The target was a YopX protein domain-containing protein from Flavobermanium's namesake genus, Flavobacterium, and the sequence used may represent one domain of it. Its binding site spanned helices, strands and loops, mixing acidic side chains with hydrophobic patches.

Target sequence: MKYKDELVFIDNETGEKLIFNFNTWIEVIKGIIVKYTNKDSLEAEDLIMKRNFLMPETYNQVIFYSHDTEYHWAMLLVYGDNYWLNGINSDEPIDYLEWDQEYRKVNSLKEESFEFV

Starting nanobody (VHH) sequence: QVQLQESGGGLVQAGGSLRLTCALSERTISSYVLGWFRQPPGKEREFVASLKWRTESAHYTDSVKGRFTISRDNAENTLYLQMNSLKTEDTAVYYCAATKNQLARYASDYDYWGQGTQVTVSS

Predicted starting complex, target first:
Amino acid sequence: MKYKDELVFIDNETGEKLIFNFNTWIEVIKGIIVKYTNKDSLEAEDLIMKRNFLMPETYNQVIFYSHDTEYHWAMLLVYGDNYWLNGINSDEPIDYLEWDQEYRKVNSLKEESFEFV
Amino acid sequence: QVQLQESGGGLVQAGGSLRLTCALSERTISSYVLGWFRQPPGKEREFVASLKWRTESAHYTDSVKGRFTISRDNAENTLYLQMNSLKTEDTAVYYCAATKNQLARYASDYDYWGQGTQVTVSS
Repeated sequence: MKYKDELVFIDNETGEKLIFNFNTWIEVIKGIIVKYTNKDSLEAEDLIMKRNFLMPETYNQVIFYSHDTEYHWAMLLVYGDNYWLNGINSDEPIDYLEWDQEYRKVNSLKEESFEFV
Repeated sequence: QVQLQESGGGLVQAGGSLRLTCALSERTISSYVLGWFRQPPGKEREFVASLKWRTESAHYTDSVKGRFTISRDNAENTLYLQMNSLKTEDTAVYYCAATKNQLARYASDYDYWGQGTQVTVSS
């Protein structure tokens, strides 16, 4: 697995630091696919691999991944662009907050996928 | 779509306190970043504080650290700004805002805005 946590990026203009927990982000997306869609773990892994999330090298590349929630990224992978127009609800499930917290805990993932330092 | 409504503004003496409330629509926003911004008279809107709804992780602009506290009540679907030790320079229209952007920093990063509530701090 080539995804890593604790990647540090610095905005060259402001000196602002952020931490991207790339492995955590990918694993949460995978967990959402398995929990909230008909896909199993192998299918979720295949969708993630097909999307080919590149390891970011710059601050702006991390900003790109941060524009949407893990839930929205998961739904895009399974159902495609504009999925909410095709009867798939874009709102997070009512139990999402509780599920996300437990999922990160039991899988020893970082509490945040994106952090400012 | 998220709808936001601020309340709790008013006139207060320097050194006093106010608590602003931002009522959110009935939608779940657990992965959103929520923020408070303010627009002082004759100035541009500026960042005050932000909070990640899920973790309650908060960030503050330097001029309010130690005086202001951002918080939320998940059951009431409400964001708060507790403002203590108020100064005349805190006089502004205060706005709450929300976004799915996980690294929101600037007003331009926020998608949904309330209409604002006036806070006036007199000496």

Residues were numbered sequentially along each chain, without an antibody numbering scheme. All structures and effects on binding were a prediction model's estimates, and none was measured. Each design made replacements in the best nanobody so far, the incumbent, and was compared with it.

The first design made the replacement Lys100Arg in CDR3, where lysine lay against the target's Thr69. It was predicted to improve binding and became the incumbent. Arginine kept that contact and added a salt bridge to target Asp68, probably because its longer, broader side chain could reach the carboxylate.

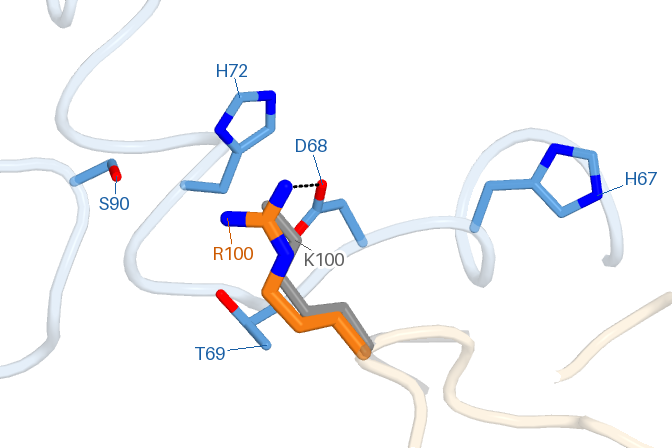
Lys100Arg is shown with the old side chain gray, the new one orange, and target residues including Asp68 and Thr69 blue. In every panel, a dashed line is a polar contact in that particular model; a bond that most other predictions lack is treated as absent in the text.

Gln102Leu and Arg105Asn came together in CDR3. Gln102 touched target Ser66 and Phe114, while Arg105 formed salt bridges with target Asp11 and Glu16, hydrogen-bonded to Tyr59 and touched Phe116. The pair was expected to reduce affinity greatly. Leucine preserved a backbone hydrogen bond to Ser66, but asparagine retained only the Phe116 contact. The lost salt bridges were a plausible cause, although neither replacement was tested alone.

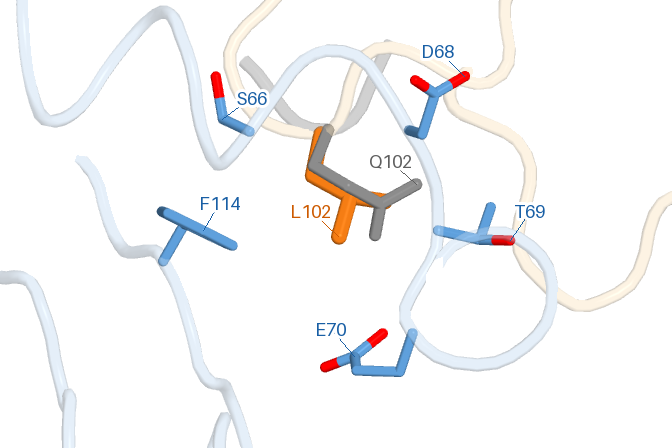
Gln102Leu is shown with target Ser66, Thr69 and Phe114.

Another design combined Asn101His, at a residue resting on target His67, with Gln102Val, beside target Ser66 and Phe114. It was predicted to impair binding severely. Histidine gained hydrogen bonds to Ser66 and His67, and valine kept glutamine's contacts, but the binder's Arg100 lost its salt bridge to target Asp68. That loss may have outweighed the new bonds.

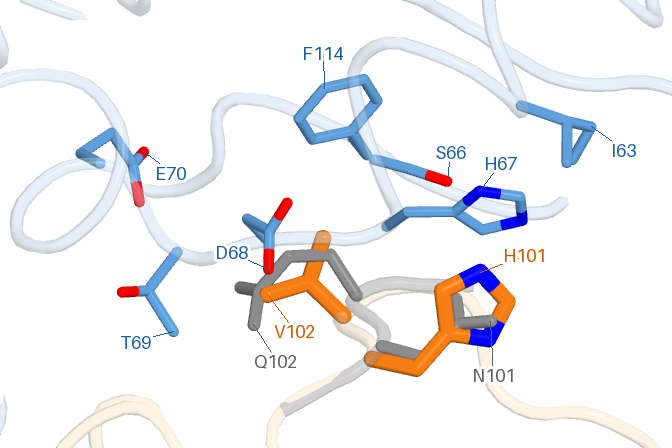
Asn101His and Gln102Val appear near target Ser66, His67, Asp68 and Phe114.

In CDR1, Ser31Asn replaced a serine that touched target Thr69 and hydrogen-bonded to Glu92 through both backbone and side chain. Expected affinity fell sharply. Asparagine bonded to target Glu92 and Tyr96 but lost the backbone bond, suggesting that the smaller serine let the loop sit more favorably.

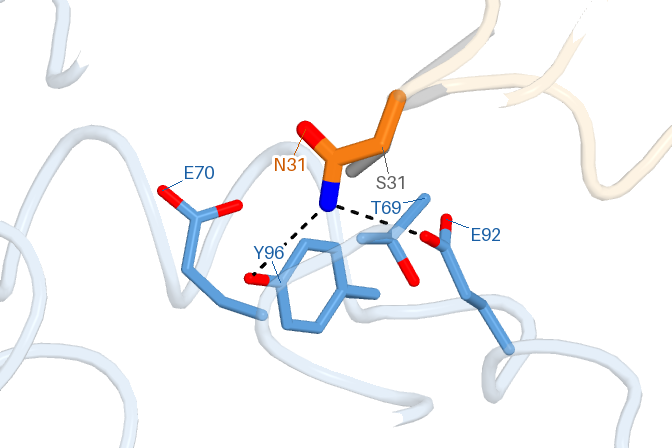
Ser31Asn is drawn with target Thr69, Glu92 and Tyr96.

Thr28Ser was paired with Lys52Tyr. Thr28 in CDR1 lay against target Asp91 and Glu92, while Lys52 in CDR2 made a salt bridge to target Glu112 and a hydrogen bond to the Phe114 backbone. The combination was predicted to impair binding greatly. The nanobody could not be placed reliably on the target, so no contacts were available to explain why.

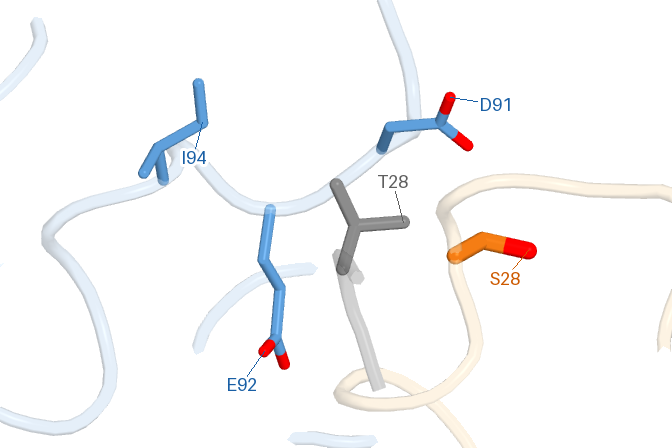
Thr28Ser is shown beside target Asp91, Glu92 and Ile94.

Lys52Ile changed only the lysine that engaged target Glu112 and Phe114. This too was expected to reduce affinity sharply. Isoleucine merely grazed Glu112, and a new contact between binder Leu103 and target Leu18 evidently did not compensate. A hydrocarbon side chain could supply neither of lysine's polar interactions.

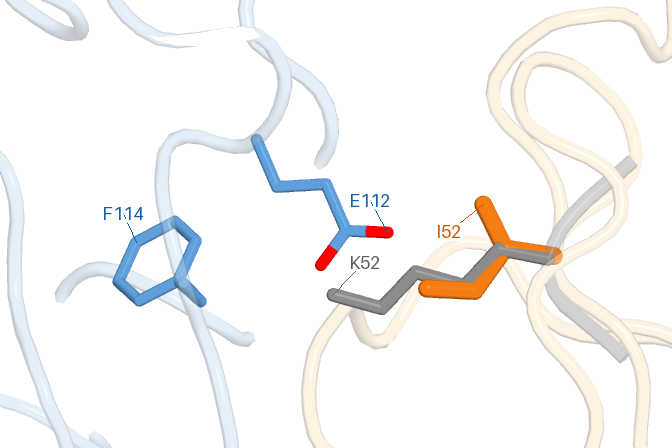
Lys52Ile appears with target Glu112 and Phe114.

Thr28Ala shortened the side chain lying against target Asp91 and Glu92. Predicted binding was essentially unchanged, and the incumbent stayed. Alanine touched only Asp91, so threonine's hydroxyl and its contact with Glu92 appeared dispensable.

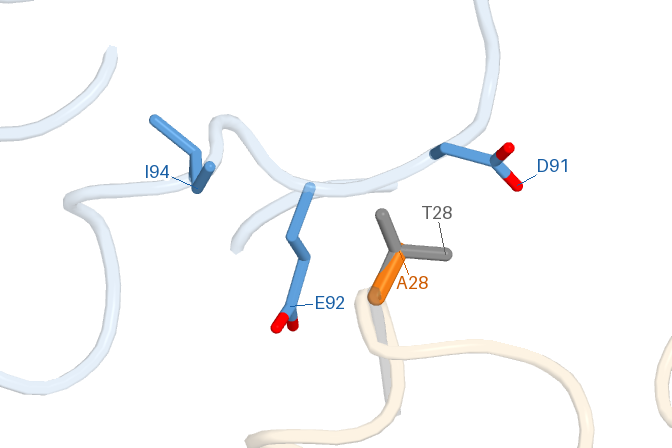
Thr28Ala is drawn beside target Asp91, Glu92 and Ile94.

In CDR2, Thr55Ile replaced a threonine that touched target Glu111 and hydrogen-bonded to Glu112. The design was predicted to impair binding. Isoleucine still rested on Glu112 but lost the hydrogen bond and the Glu111 contact. A small hydroxyl-bearing side chain probably suited this acidic loop better.

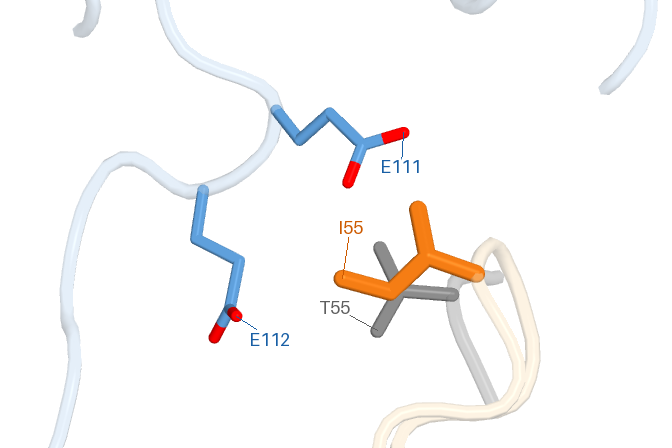
Thr55Ile is shown with target Glu111 and Glu112.

Thr28Glu returned to the threonine beside target Asp91 and Glu92. It was expected to reduce affinity. Glutamate touched both residues, so the likely cost was electrostatic, from placing a carboxylate next to two others.

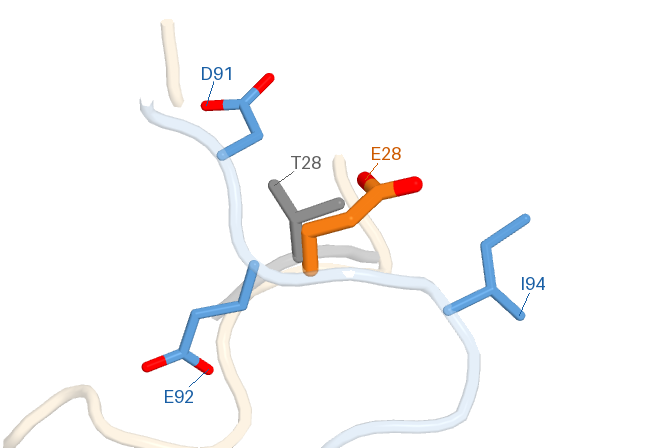
Thr28Glu appears near target Asp91, Glu92 and Ile94.

Leu34Val altered a CDR1 residue with no persistent target contact. It made no appreciable difference to predicted binding and was not retained. Valine likewise stayed out of the interface, which presumably explained the tolerance.

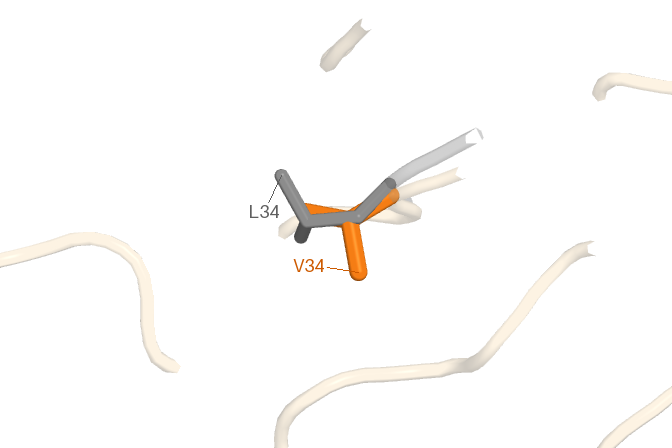
Leu34Val is shown with no target residue near enough to draw.

Lys52Tyr was then made alone, at the lysine bonded to target Glu112 and the Phe114 backbone. Binding was predicted to be severely impaired. Tyrosine kept the hydrogen bond and touched Glu112, but formed no salt bridge, and binder Gln102 no longer rested against target Ser66. Taken with the isoleucine result, this pointed to positive charge as the important property at position 52.

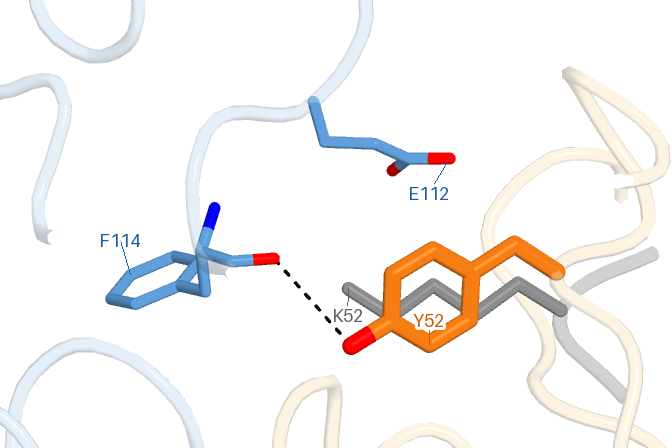
Lys52Tyr is drawn with target Glu112 and Phe114.

Arg54His replaced a CDR2 arginine that lay across target Leu97, Asp100 and Arg104, forming a salt bridge with Asp100 and a hydrogen bond to the Glu111 backbone. A large reduction in affinity was expected. Histidine retained Leu97 and made a backbone hydrogen bond to target Gln101, but lost the other contacts. Arginine's reach and charge apparently outweighed any repulsion from Arg104.

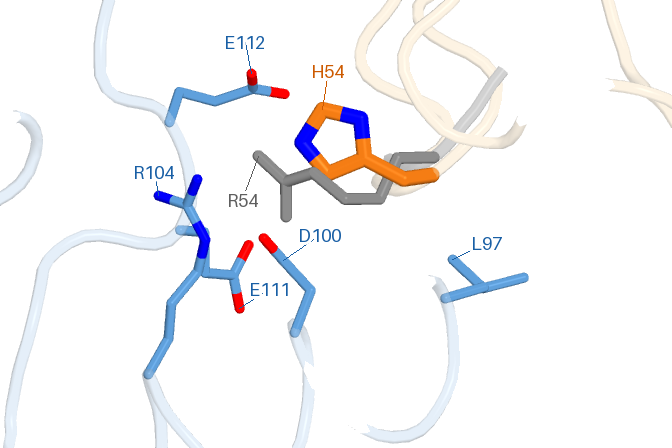
Arg54His appears among target Leu97, Asp100, Arg104 and Glu111.

In CDR3, Leu103Met changed a leucine nestled against target Ile63, Ser66, Phe114 and Phe116. Expected affinity stayed about level, so leucine remained. Methionine kept those contacts and reached target Leu18, while binder Ser57 gained a hydrogen bond to target Glu112. The additional contacts brought no evident benefit.

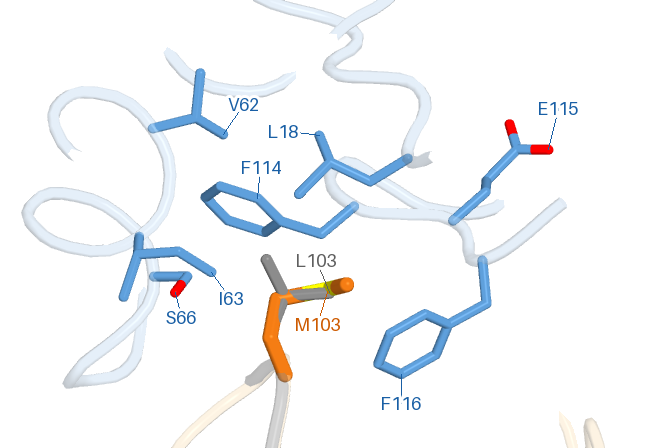
Leu103Met is shown with target Leu18, Ile63, Phe114 and Phe116.

Leu103Asn put a polar side chain on the same largely hydrophobic patch. It was predicted neither to improve nor to impair binding, and was set aside. Asparagine touched only target Ile63 and Phe116. Binder Ser57 again bonded to target Glu112, while binder Arg105 lost its salt bridge to target Asp11. The contacts did not readily explain this tolerance.

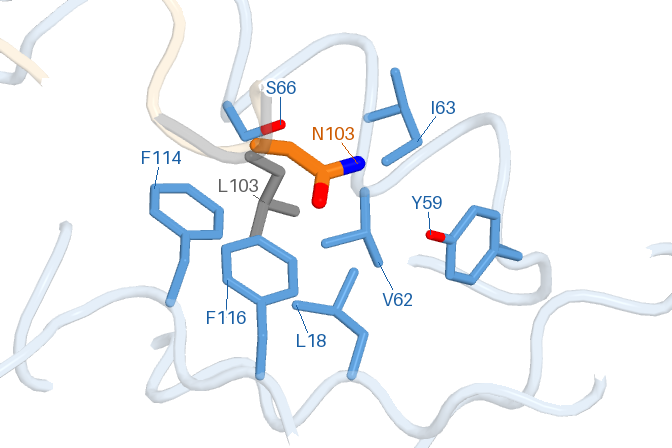
Leu103Asn is drawn near target Ile63, Phe114 and Phe116.

Ser30Ala removed the hydroxyl from a CDR1 serine that hydrogen-bonded to target Glu92 and touched Leu97. The replacement was expected to enhance affinity and joined Arg100 in the incumbent. Alanine kept only the Leu97 contact. Its methyl group may have suited that nonpolar neighbor, and a hydrogen bond can be worth little when water could satisfy both partners.

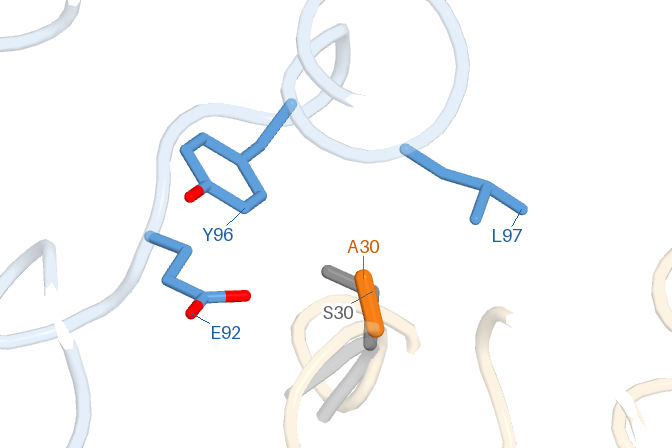
Ser30Ala appears with target Glu92, Tyr96 and Leu97.

On this background, Leu103Val shortened the side chain touching target Ile63, Ser66, Phe114 and Phe116. Predicted binding hardly moved, and the incumbent stood. Valine kept these partners and added target Leu18, while the backbone of binder Ala30 bonded to target Glu92. The patch seemed undemanding about side-chain shape.

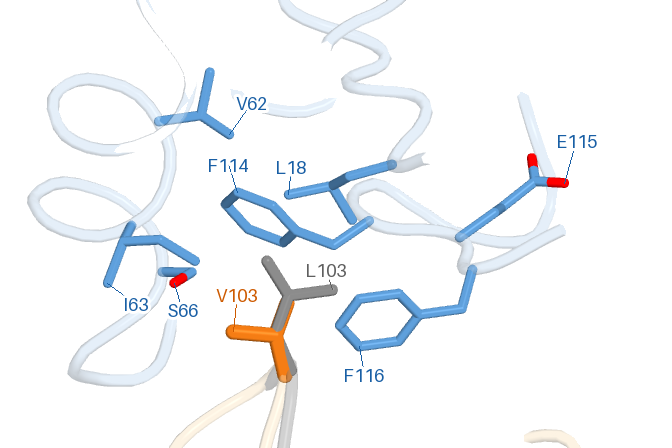
Leu103Val is shown among target Leu18, Ile63, Phe114 and Phe116.

Glu26Lys in CDR1 was combined with Ala104Pro in CDR3. The glutamate sat near the similarly charged target Asp91, and the alanine just brushed target Phe116. Together they were predicted to improve binding, and both were carried forward. Lysine formed a salt bridge with Asp91, while proline's contact remained marginal. Turning repulsion into attraction was a plausible reason, but proline might also have stiffened its loop, and the contributions were not separated.

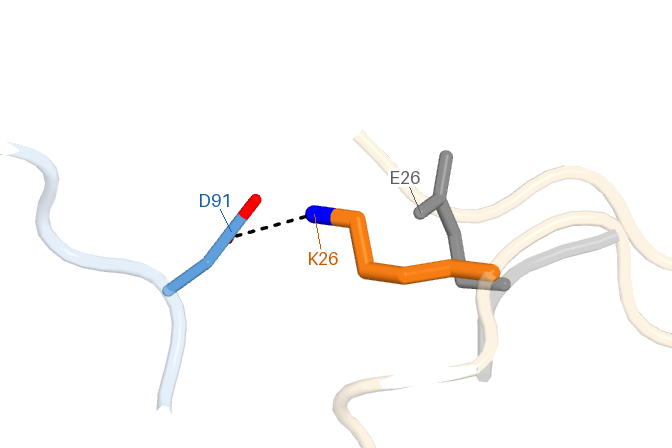
Glu26Lys is drawn beside target Asp91.

Lys26His replaced the lysine now paired with target Asp91. Affinity was expected to remain much the same, and lysine was kept. Histidine hydrogen-bonded to Asp91, suggesting that a compatible polar partner could serve as well as a salt bridge.

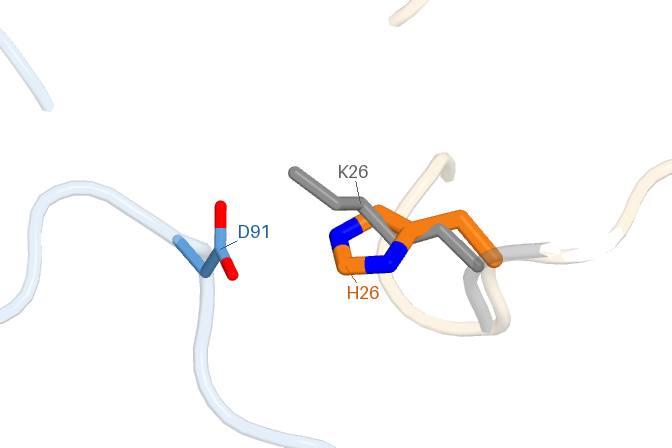
Lys26His appears beside target Asp91.

The best design overall carried Glu26Lys, Ser30Ala, Lys100Arg and Ala104Pro. These were predicted to improve binding greatly over the starting nanobody, with a confidently modelled interface.

Final sequence: QVQLQESGGGLVQAGGSLRLTCALSKRTIASYVLGWFRQPPGKEREFVASLKWRTESAHYTDSVKGRFTISRDNAENTLYLQMNSLKTEDTAVYYCAATRNQLPRYASDYDYWGQGTQVTVSS

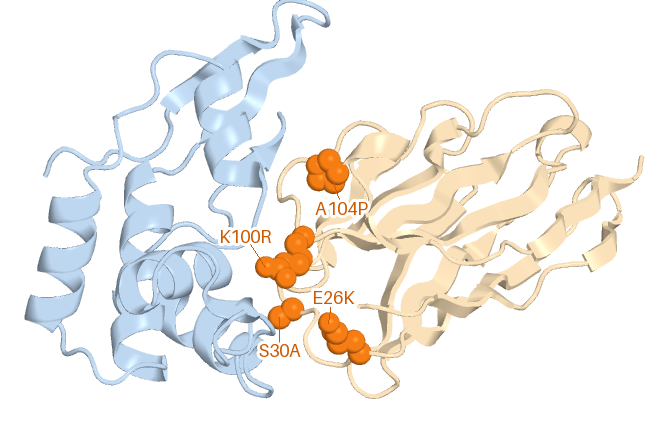
The final complex is shown with the target pale blue, the binder pale orange, and side chains differing from the start as orange spheres.

The predictions favored a binder that met the target's carboxylates with positive side chains: Lys52 at target Glu112, Arg54 at target Asp100 and Arg100 at target Asp68. Lysine or histidine at binder position 26 suited target Asp91. Small residues were preferred nearby, with binder Ser31 and Thr55 hydrogen-bonding to target Glu92 and Glu112, respectively, and binder Ala30 against target Leu97. Keeping the binder's Asn101, Gln102 and Arg105 was also favored, though only paired replacements supported this. Binder position 103 covered the hydrophobic patch but accepted leucine, methionine, valine or even asparagine.

The predictions disfavored removing the binder's charges at positions 52 and 54, placing an acid at 28, enlarging Ser31 to asparagine, or exchanging Thr55 for a hydrophobic isoleucine. Extra contacts alone were a poor guide to predicted affinity, especially when they came at the cost of an established salt bridge or backbone hydrogen bond.